# Reading a minibinder interface, substitution by substitution

The target is a YhcH/YjgK/YiaL family protein from Paenibacillus. Its binding site consists mostly of strands and loops, where charged, polar and hydrophobic side chains mix.

Target sequence: MIVDTISTWEQNKSQYSGIVRRALAAITQLSVADMPSKIELDGKRLYVMKQSPTTCTSEERLAEVHAQYADIHLVVEGEEWQGYAQDSDNNHSVEDRLAESDYALYEQVENESYMRLRPGDFSIFWPGEVHRPNCHPEGVVHLVKLVVKIHRDLFEG

Starting binder, a helical miniprotein of 64 residues: MSELLKKKKLLVKLMNEFLAYMRKNKGVYPDELYNALVEKPEALKEFLKSKGYDYEEFEEVIKQ

A model of the two together, with the target as the first chain:
Amino acid sequence: MIVDTISTWEQNKSQYSGIVRRALAAITQLSVADMPSKIELDGKRLYVMKQSPTTCTSEERLAEVHAQYADIHLVVEGEEWQGYAQDSDNNHSVEDRLAESDYALYEQVENESYMRLRPGDFSIFWPGEVHRPNCHPEGVVHLVKLVVKIHRDLFEG
Amino acid sequence: MSELLKKKKLLVKLMNEFLAYMRKNKGVYPDELYNALVEKPEALKEFLKSKGYDYEEFEEVIKQ
């Protein structure tokens, strides 16, 4: 996983793969207020979603994992707390739809760490990494974010 | 607990039930579901109505 800021990400540009740089450059050009809820940059392999999710406490949110896609989460308005962990054989899914829908869900996650994202902050979760998005310690609060989905084939060429 | 806080807790519960319903019955993944809620809120309105709630009861909380 990575955490960085959209205003200064280019200072770390050499640390990003070509497809991640393409995705980050594309979302900096978007007018979030005027964009549709979904933009396909390369069909189903690379797309951007605008979200206004209902936040909740981390105890009320399921964690998730994807096998085929990496996620970029950019906070636009409000703030978000996100859980993160490397996956573990000790994590037991409450729902496993990896084969048909590319997700599995967990209540309990071993060795989970939390980070706070403010407007302009973004995180990247690689395929196989566990993440618990859309959390806030005060429950329901205002949040607007972009989520970029990058199919793992785009990293491998 | 204040009436606002009670309504926020109820909204979280109903949203979690709705997301589980959509996953199990419509095969919709949560990220795509958040996208659909922005463009097509009617599924959420129908779900809330099926649980005995009007969407308008939560409109201020949802549209914050």

All structures here are models, and every verdict on binding is a prediction drawn from them, with nothing measured. Each step alters the best design so far, called the template. Residues belong to the binder unless marked as the target's.

## Step 1: L5→E/N35→H

L5, in helix 1, has no steady target contact. N35, in helix 2, rests against target S37 and M49. Should this variant bind worse than the starting design?

Result: No, it is predicted to bind better, and it becomes the template. H35 keeps both contacts, hydrogen-bonds to target S37 and reaches target K38, while E32 gains a hydrogen bond to target Y47. E5 makes no steady contact, so the histidine ring is the likelier contributor, though neither substitution is tested alone.

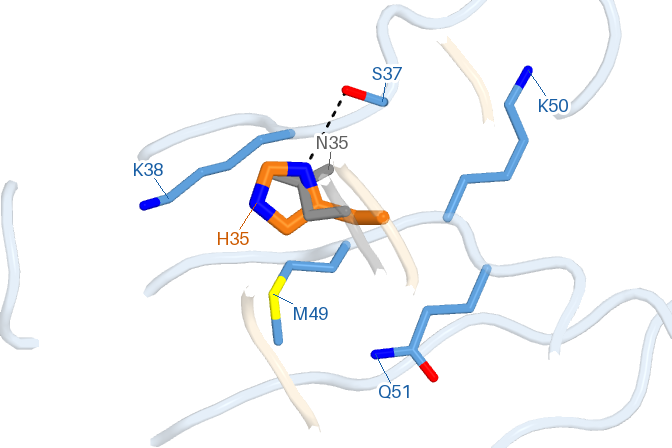
N35→H near target S37, K38 and M49, with the old side chain gray, the new one orange and target residues blue. Throughout, dashed lines are the polar contacts of just the one model drawn; only those that persist from model to model count as bonds in the text.

## Step 2: H35→N/E39→N

H35 touches target S37, K38 and M49. One turn along, E39 hydrogen-bonds to the side chain and backbone of target S37. How does this variant bind compared with the template?

Result: More weakly, the model predicts. N35 touches only target M49, N39 keeps just a hydrogen bond to target S37, and E32 loses target Y47. The smaller side chains probably cover this patch less well.

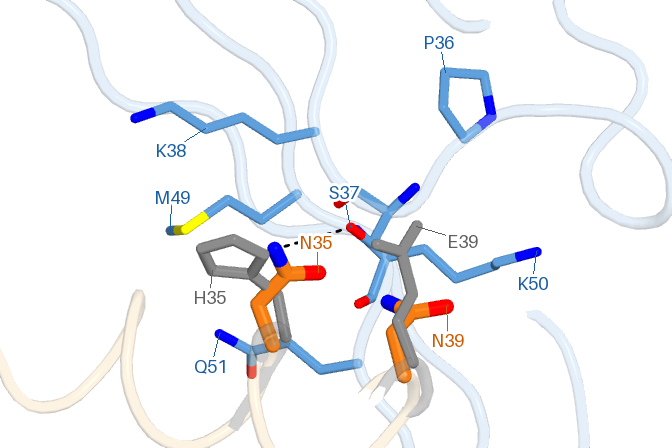
H35→N/E39→N near target S37, K38 and M49.

## Step 3: K8→R

K8, in helix 1, lies against target V140 and hydrogen-bonds to its backbone. Is binding worse or better with arginine?

Result: Predicted binding is worse. R8 still touches target V140 but loses the hydrogen bond, and E39 loses its bond to the backbone of target S37. The charge is unchanged, which suggests that arginine's broad, flat tip fits less well.

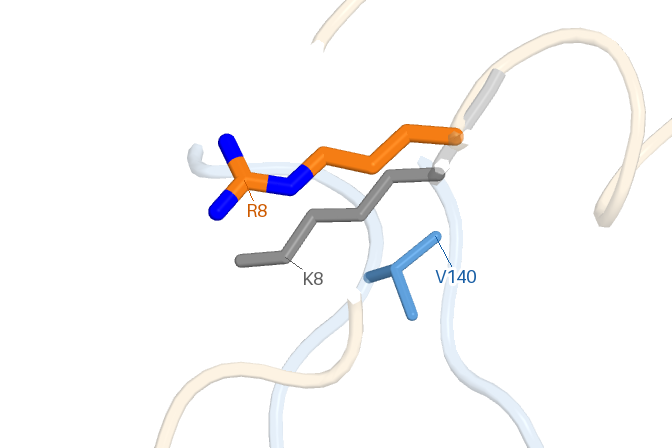
K8→R beside target V140.

## Step 4: N16→S

N16, in helix 1, hydrogen-bonds to the backbone of target E60. Is serine an improvement?

Result: No, it is a large predicted setback, and the binder can no longer be placed reliably on the target. Serine can form hydrogen bonds too, but is probably too short to make this one.

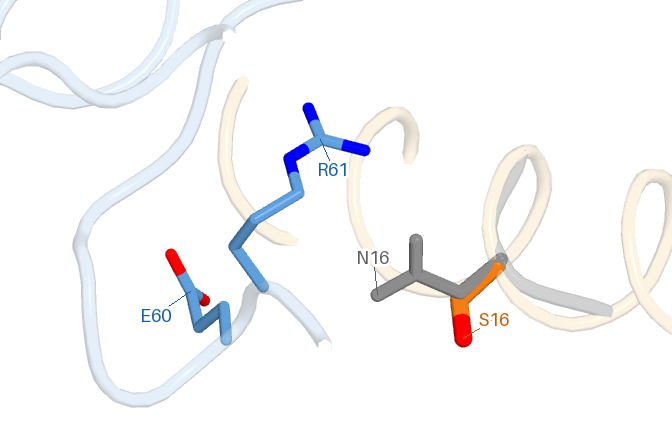
N16→S laid onto the template's pose, near target E60 and R61.

## Step 5: Y34→E/E39→L

In helix 2, Y34 lies against target Q51 and P53, and E39 hydrogen-bonds to target S37. What happens to binding when both are replaced?

Result: Predicted binding deteriorates sharply, with no convincing bound arrangement. Trading an aromatic ring for a charge may cost packing, and leucine's side chain cannot hydrogen-bond. Either could be responsible.

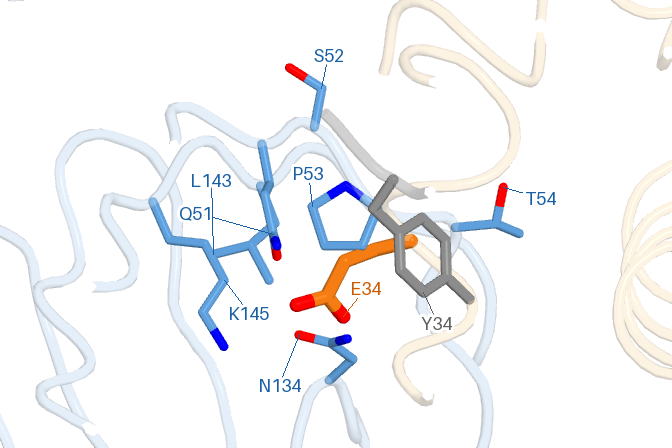
Y34→E laid onto the template's pose, near target Q51, P53 and T54.

## Step 6: D31→E/E39→K

D31, in helix 2, forms a salt bridge with target K149, touches target M49 and bonds through its backbone to target Q51. E39 holds target S37. Should we expect this pair to weaken binding?

Result: Yes, it is predicted to bind far worse, and its placement is uncertain. Target E64 and D71 lie close to position 31, so a longer acid may meet more repulsion, though the charge reversal at 39 could also matter.

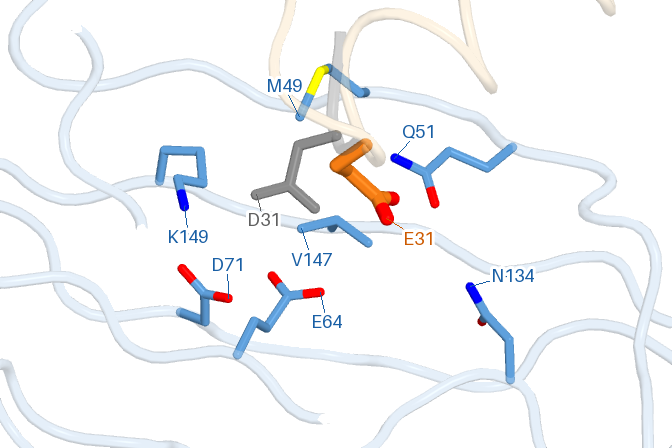
D31→E laid onto the template's pose, near target E64, D71 and K149.

## Step 7: Y29→V

Y29, in the loop before helix 2, leans on target Y103. How does the valine variant compare with the template?

Result: It binds more tightly in the model and becomes the template. V29 still touches target Y103, now joined by P30, and D31 gains a hydrogen bond to target H66 and packing against target K149. H35 and E39 give up some contacts. The smaller side chain may let its neighbors settle closer.

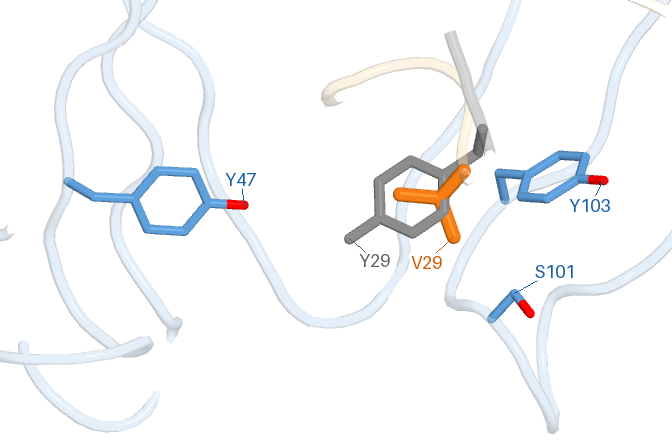
Y29→V near target Y47, S101 and Y103.

## Step 8: V12→H/Y34→L

V12, in helix 1, nestles against target C56 and E60. Y34 touches target Q51 and P53 and now hydrogen-bonds to the backbone of target T54. Do these substitutions make binding worse or better?

Result: Far worse, by prediction, with no trustworthy pose. Histidine may crowd valine's space, and leucine lacks tyrosine's ring and hydroxyl, but the effects cannot be separated.

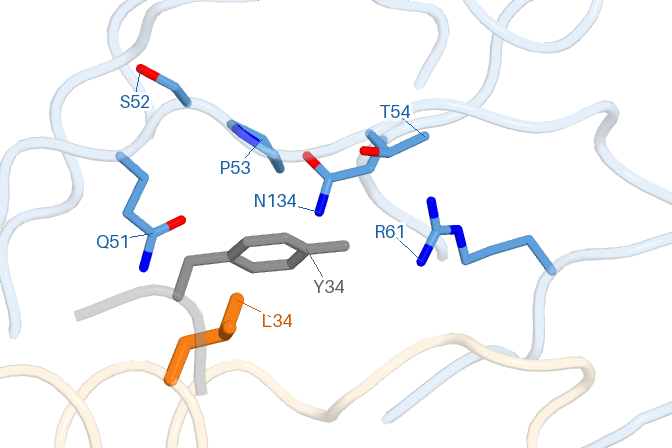
Y34→L near target Q51, P53 and T54.

## Step 9: L11→F/L19→M

Both leucines sit in helix 1, where L11 contacts target T54 and L19 only grazes target R61. Does this variant improve on the template?

Result: Yes, it is a predicted improvement, and both substitutions are carried forward. F11 and M19 keep the same partners, while hydrogen bonds from E39 to target S37 and from Q64 to target V140 disappear. The contacts do not explain the gain, although a ring might cover target T54 more fully.

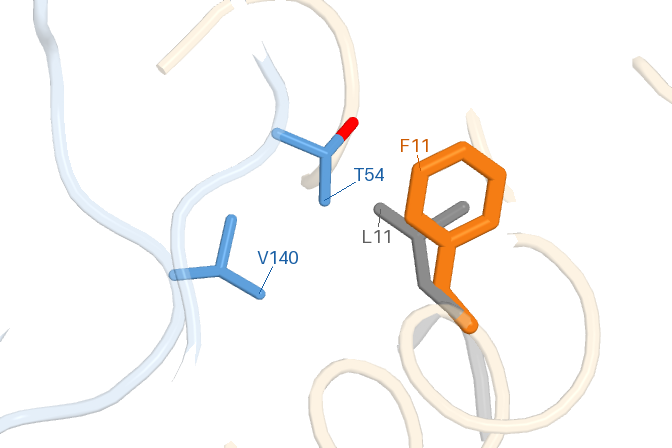
L11→F near target T54 and V140.

## Step 10: F11→I/Q64→I

F11 rests on target T54. Q64, at the binder's C-terminus, touches target V141 and bonds through its backbone to target H142. What happens with isoleucine at both positions?

Result: Predicted binding stays about level, and the template is retained. I11 only brushes target V140, I64 has no steady contact, and V61 leaves target V140. These losses cost surprisingly little, so the contacts may be dispensable.

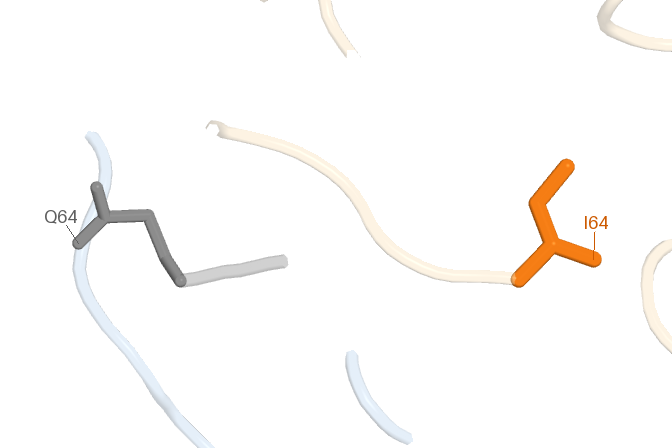
Q64→I with the template laid onto the new pose and no target residue close enough to draw.

## Step 11: R23→K/D31→R

R23, in helix 1, forms a salt bridge with target E95 and lies against target Y103 and L105. D31 pairs with target K149 and hydrogen-bonds to target H66. Should this variant bind worse than the template?

Result: Yes, far worse in the model, which finds no dependable placement. Arginine at 31 would plausibly crowd and repel target K149, while lysine at 23 keeps the charge but offers less flat surface for packing.

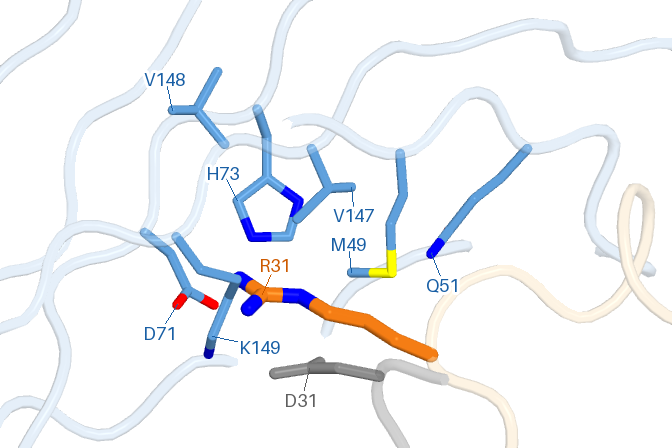
D31→R laid onto the template's pose, near target M49, D71 and K149.

## Step 12: K8→L/D31→T

K8 hydrogen-bonds to the backbone of target V140, and D31 engages target Q51, H66 and K149. How does the variant bind with both charges removed?

Result: Much more weakly, according to the prediction, and without a reliable pose. Leucine cannot supply lysine's hydrogen bond, nor threonine a salt bridge, so both may contribute.

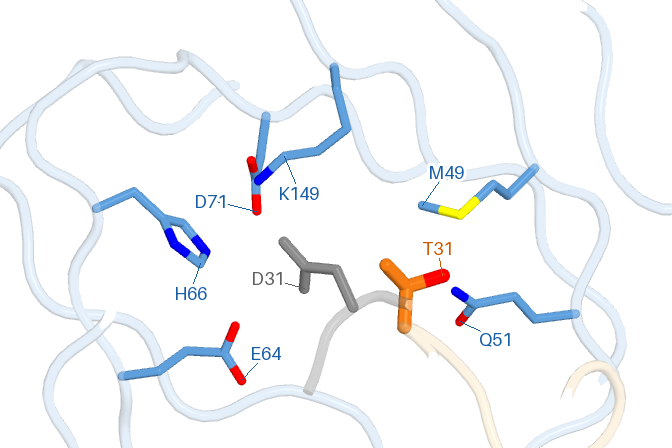
D31→T laid onto the template's pose, near target Q51, H66 and K149.

## Step 13: V12→K

V12 sits against target C56 and E60. Is binding worse or better with lysine beside that glutamate?

Result: Predicted binding is far worse, and no clear bound position emerges. A nearby opposite charge does not guarantee a useful salt bridge. This spot probably suits a compact, nonpolar side chain, which would also fit step 8.

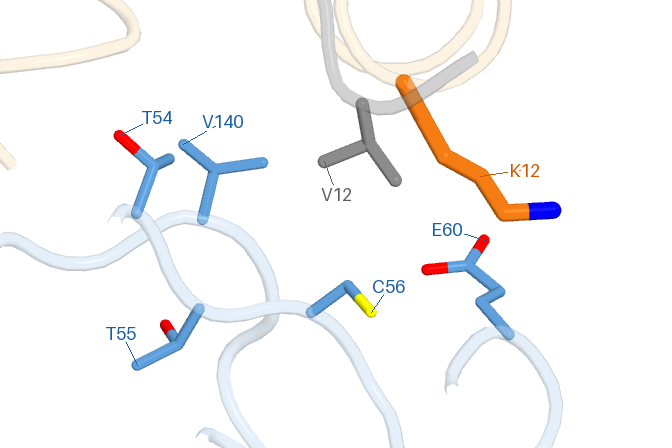
V12→K near target T54, C56 and E60.

## Step 14: V29→E

From its loop, V29 touches target Y103. Is glutamate an improvement here?

Result: No, it is a large step backward in predicted binding. E29 still touches target Y103, but K9 loses its salt bridge to target E60, Y34 loses its bond to target T54, and contacts around target S37 rearrange. An extra negative charge near an already acidic patch may unsettle the wider interface.

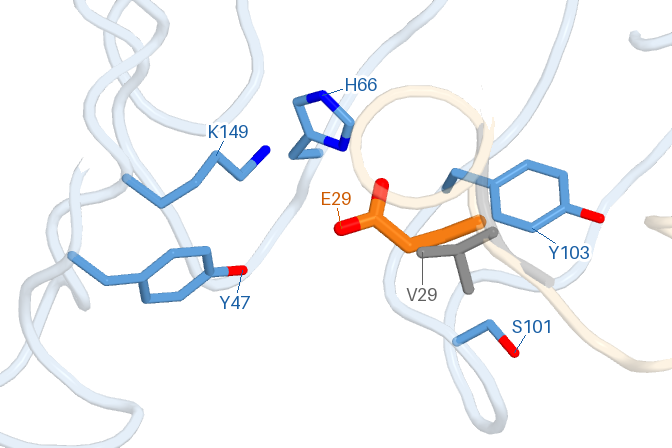
V29→E near target H66, Y103 and K149.

## Step 15: D31→K/E32→P

Early in helix 2, D31 pairs with target K149, while E32 forms a salt bridge with target K38 and hydrogen-bonds to target Y47. What happens when both acids are replaced?

Result: Binding is expected to deteriorate greatly, and the model cannot place the binder with confidence. Lysine would face a like charge on target K149. Proline cannot make glutamate's side-chain bonds and may also distort the helix.

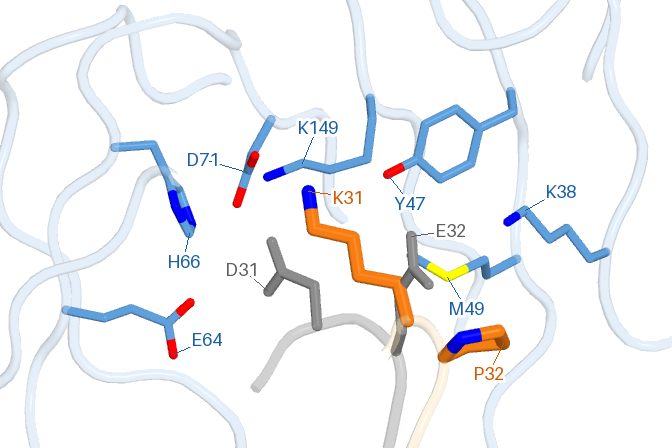
D31→K/E32→P laid onto the template's pose, near target K38, Y47 and K149.

## Step 16: V38→S

V38, in helix 2, leans on target S37. Should serine bind worse?

Result: Yes, the prediction is worse than for the template. S38 touches target Q51 and S52 and hydrogen-bonds to the latter's backbone. Meanwhile, Y34 switches its hydrogen bond from target T54 to target R61, and H35 loses its bond to target S37. The new contacts may draw helix 2 into a less favorable position.

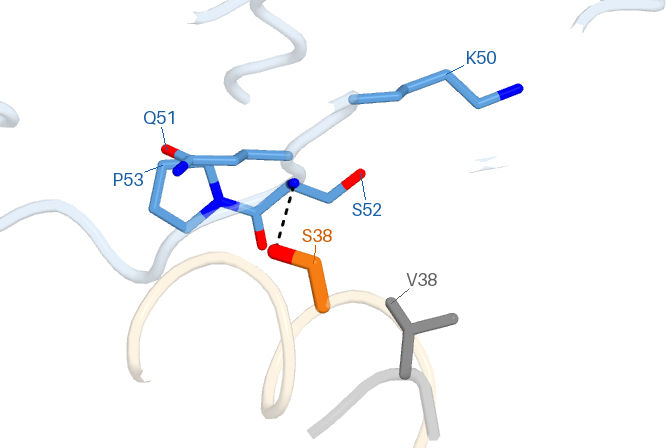
V38→S near target Q51 and S52, with the template laid onto the new pose.

## Step 17: F11→M

F11 lies against target T54. How does a variant with methionine, also hydrophobic, compare?

Result: It is predicted to bind much more weakly. The binder shifts, M11 has no steady contact, K9 loses its salt bridge, and D31 loses its bonds to target Q51 and H66. The isoleucine variant in step 10 also gives up target T54 yet holds level, so that loss alone is an unlikely cause. Methionine's flexibility may play a part.

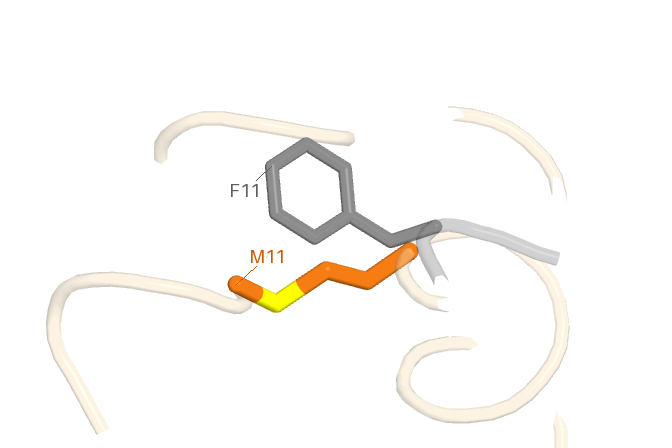
F11→M with the template laid onto the new pose and no target residue close enough to draw.

## The resulting design

The best design of the series comes from step 9 and carries L5→E/L11→F/L19→M/Y29→V/N35→H. It is predicted to bind far better than the start, with a confidently modeled interface.

Final sequence: MSELEKKKKLFVKLMNEFMAYMRKNKGVVPDELYHALVEKPEALKEFLKSKGYDYEEFEEVIKQ

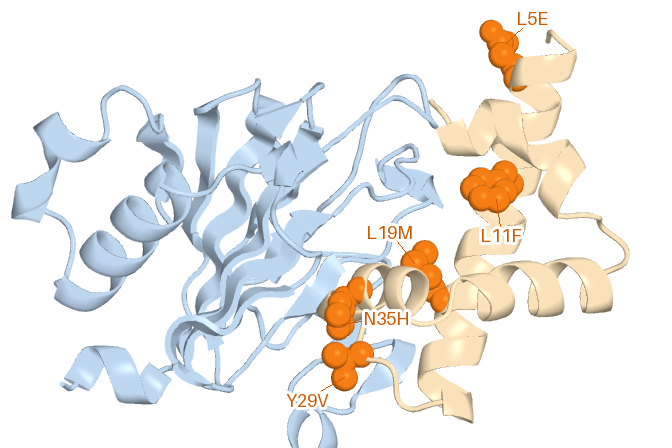
The final complex, with the target pale blue, the binder pale orange and side chains that differ from the start as orange spheres.

## What this target wants from a binder

Along helix 1, the predictions favor lysine at 8 and asparagine at 16 for hydrogen bonds to the target backbone at V140 and E60, with a compact valine at 12. Phenylalanine suits 11, and isoleucine appears tolerated there. K9 and R23 supply salt bridges to target E60 and E95, though neither is tested alone.

In the loop and helix 2, they favor small nonpolar side chains at 29 and 38, against target Y103 and S37. Paired substitutions also point to aspartate at 31 for target H66 and K149, glutamate at 32 for target K38 and Y47, tyrosine at 34 for target Q51 and P53, and histidine at 35 for target S37.

The models argue against lysine at 12, glutamate at 29, methionine at 11 and serine at 16 or 38, and every pair that replaces D31 fares far worse. Even arginine for lysine at 8 lowers predicted binding, so a side chain's reach and shape appear to matter alongside its charge.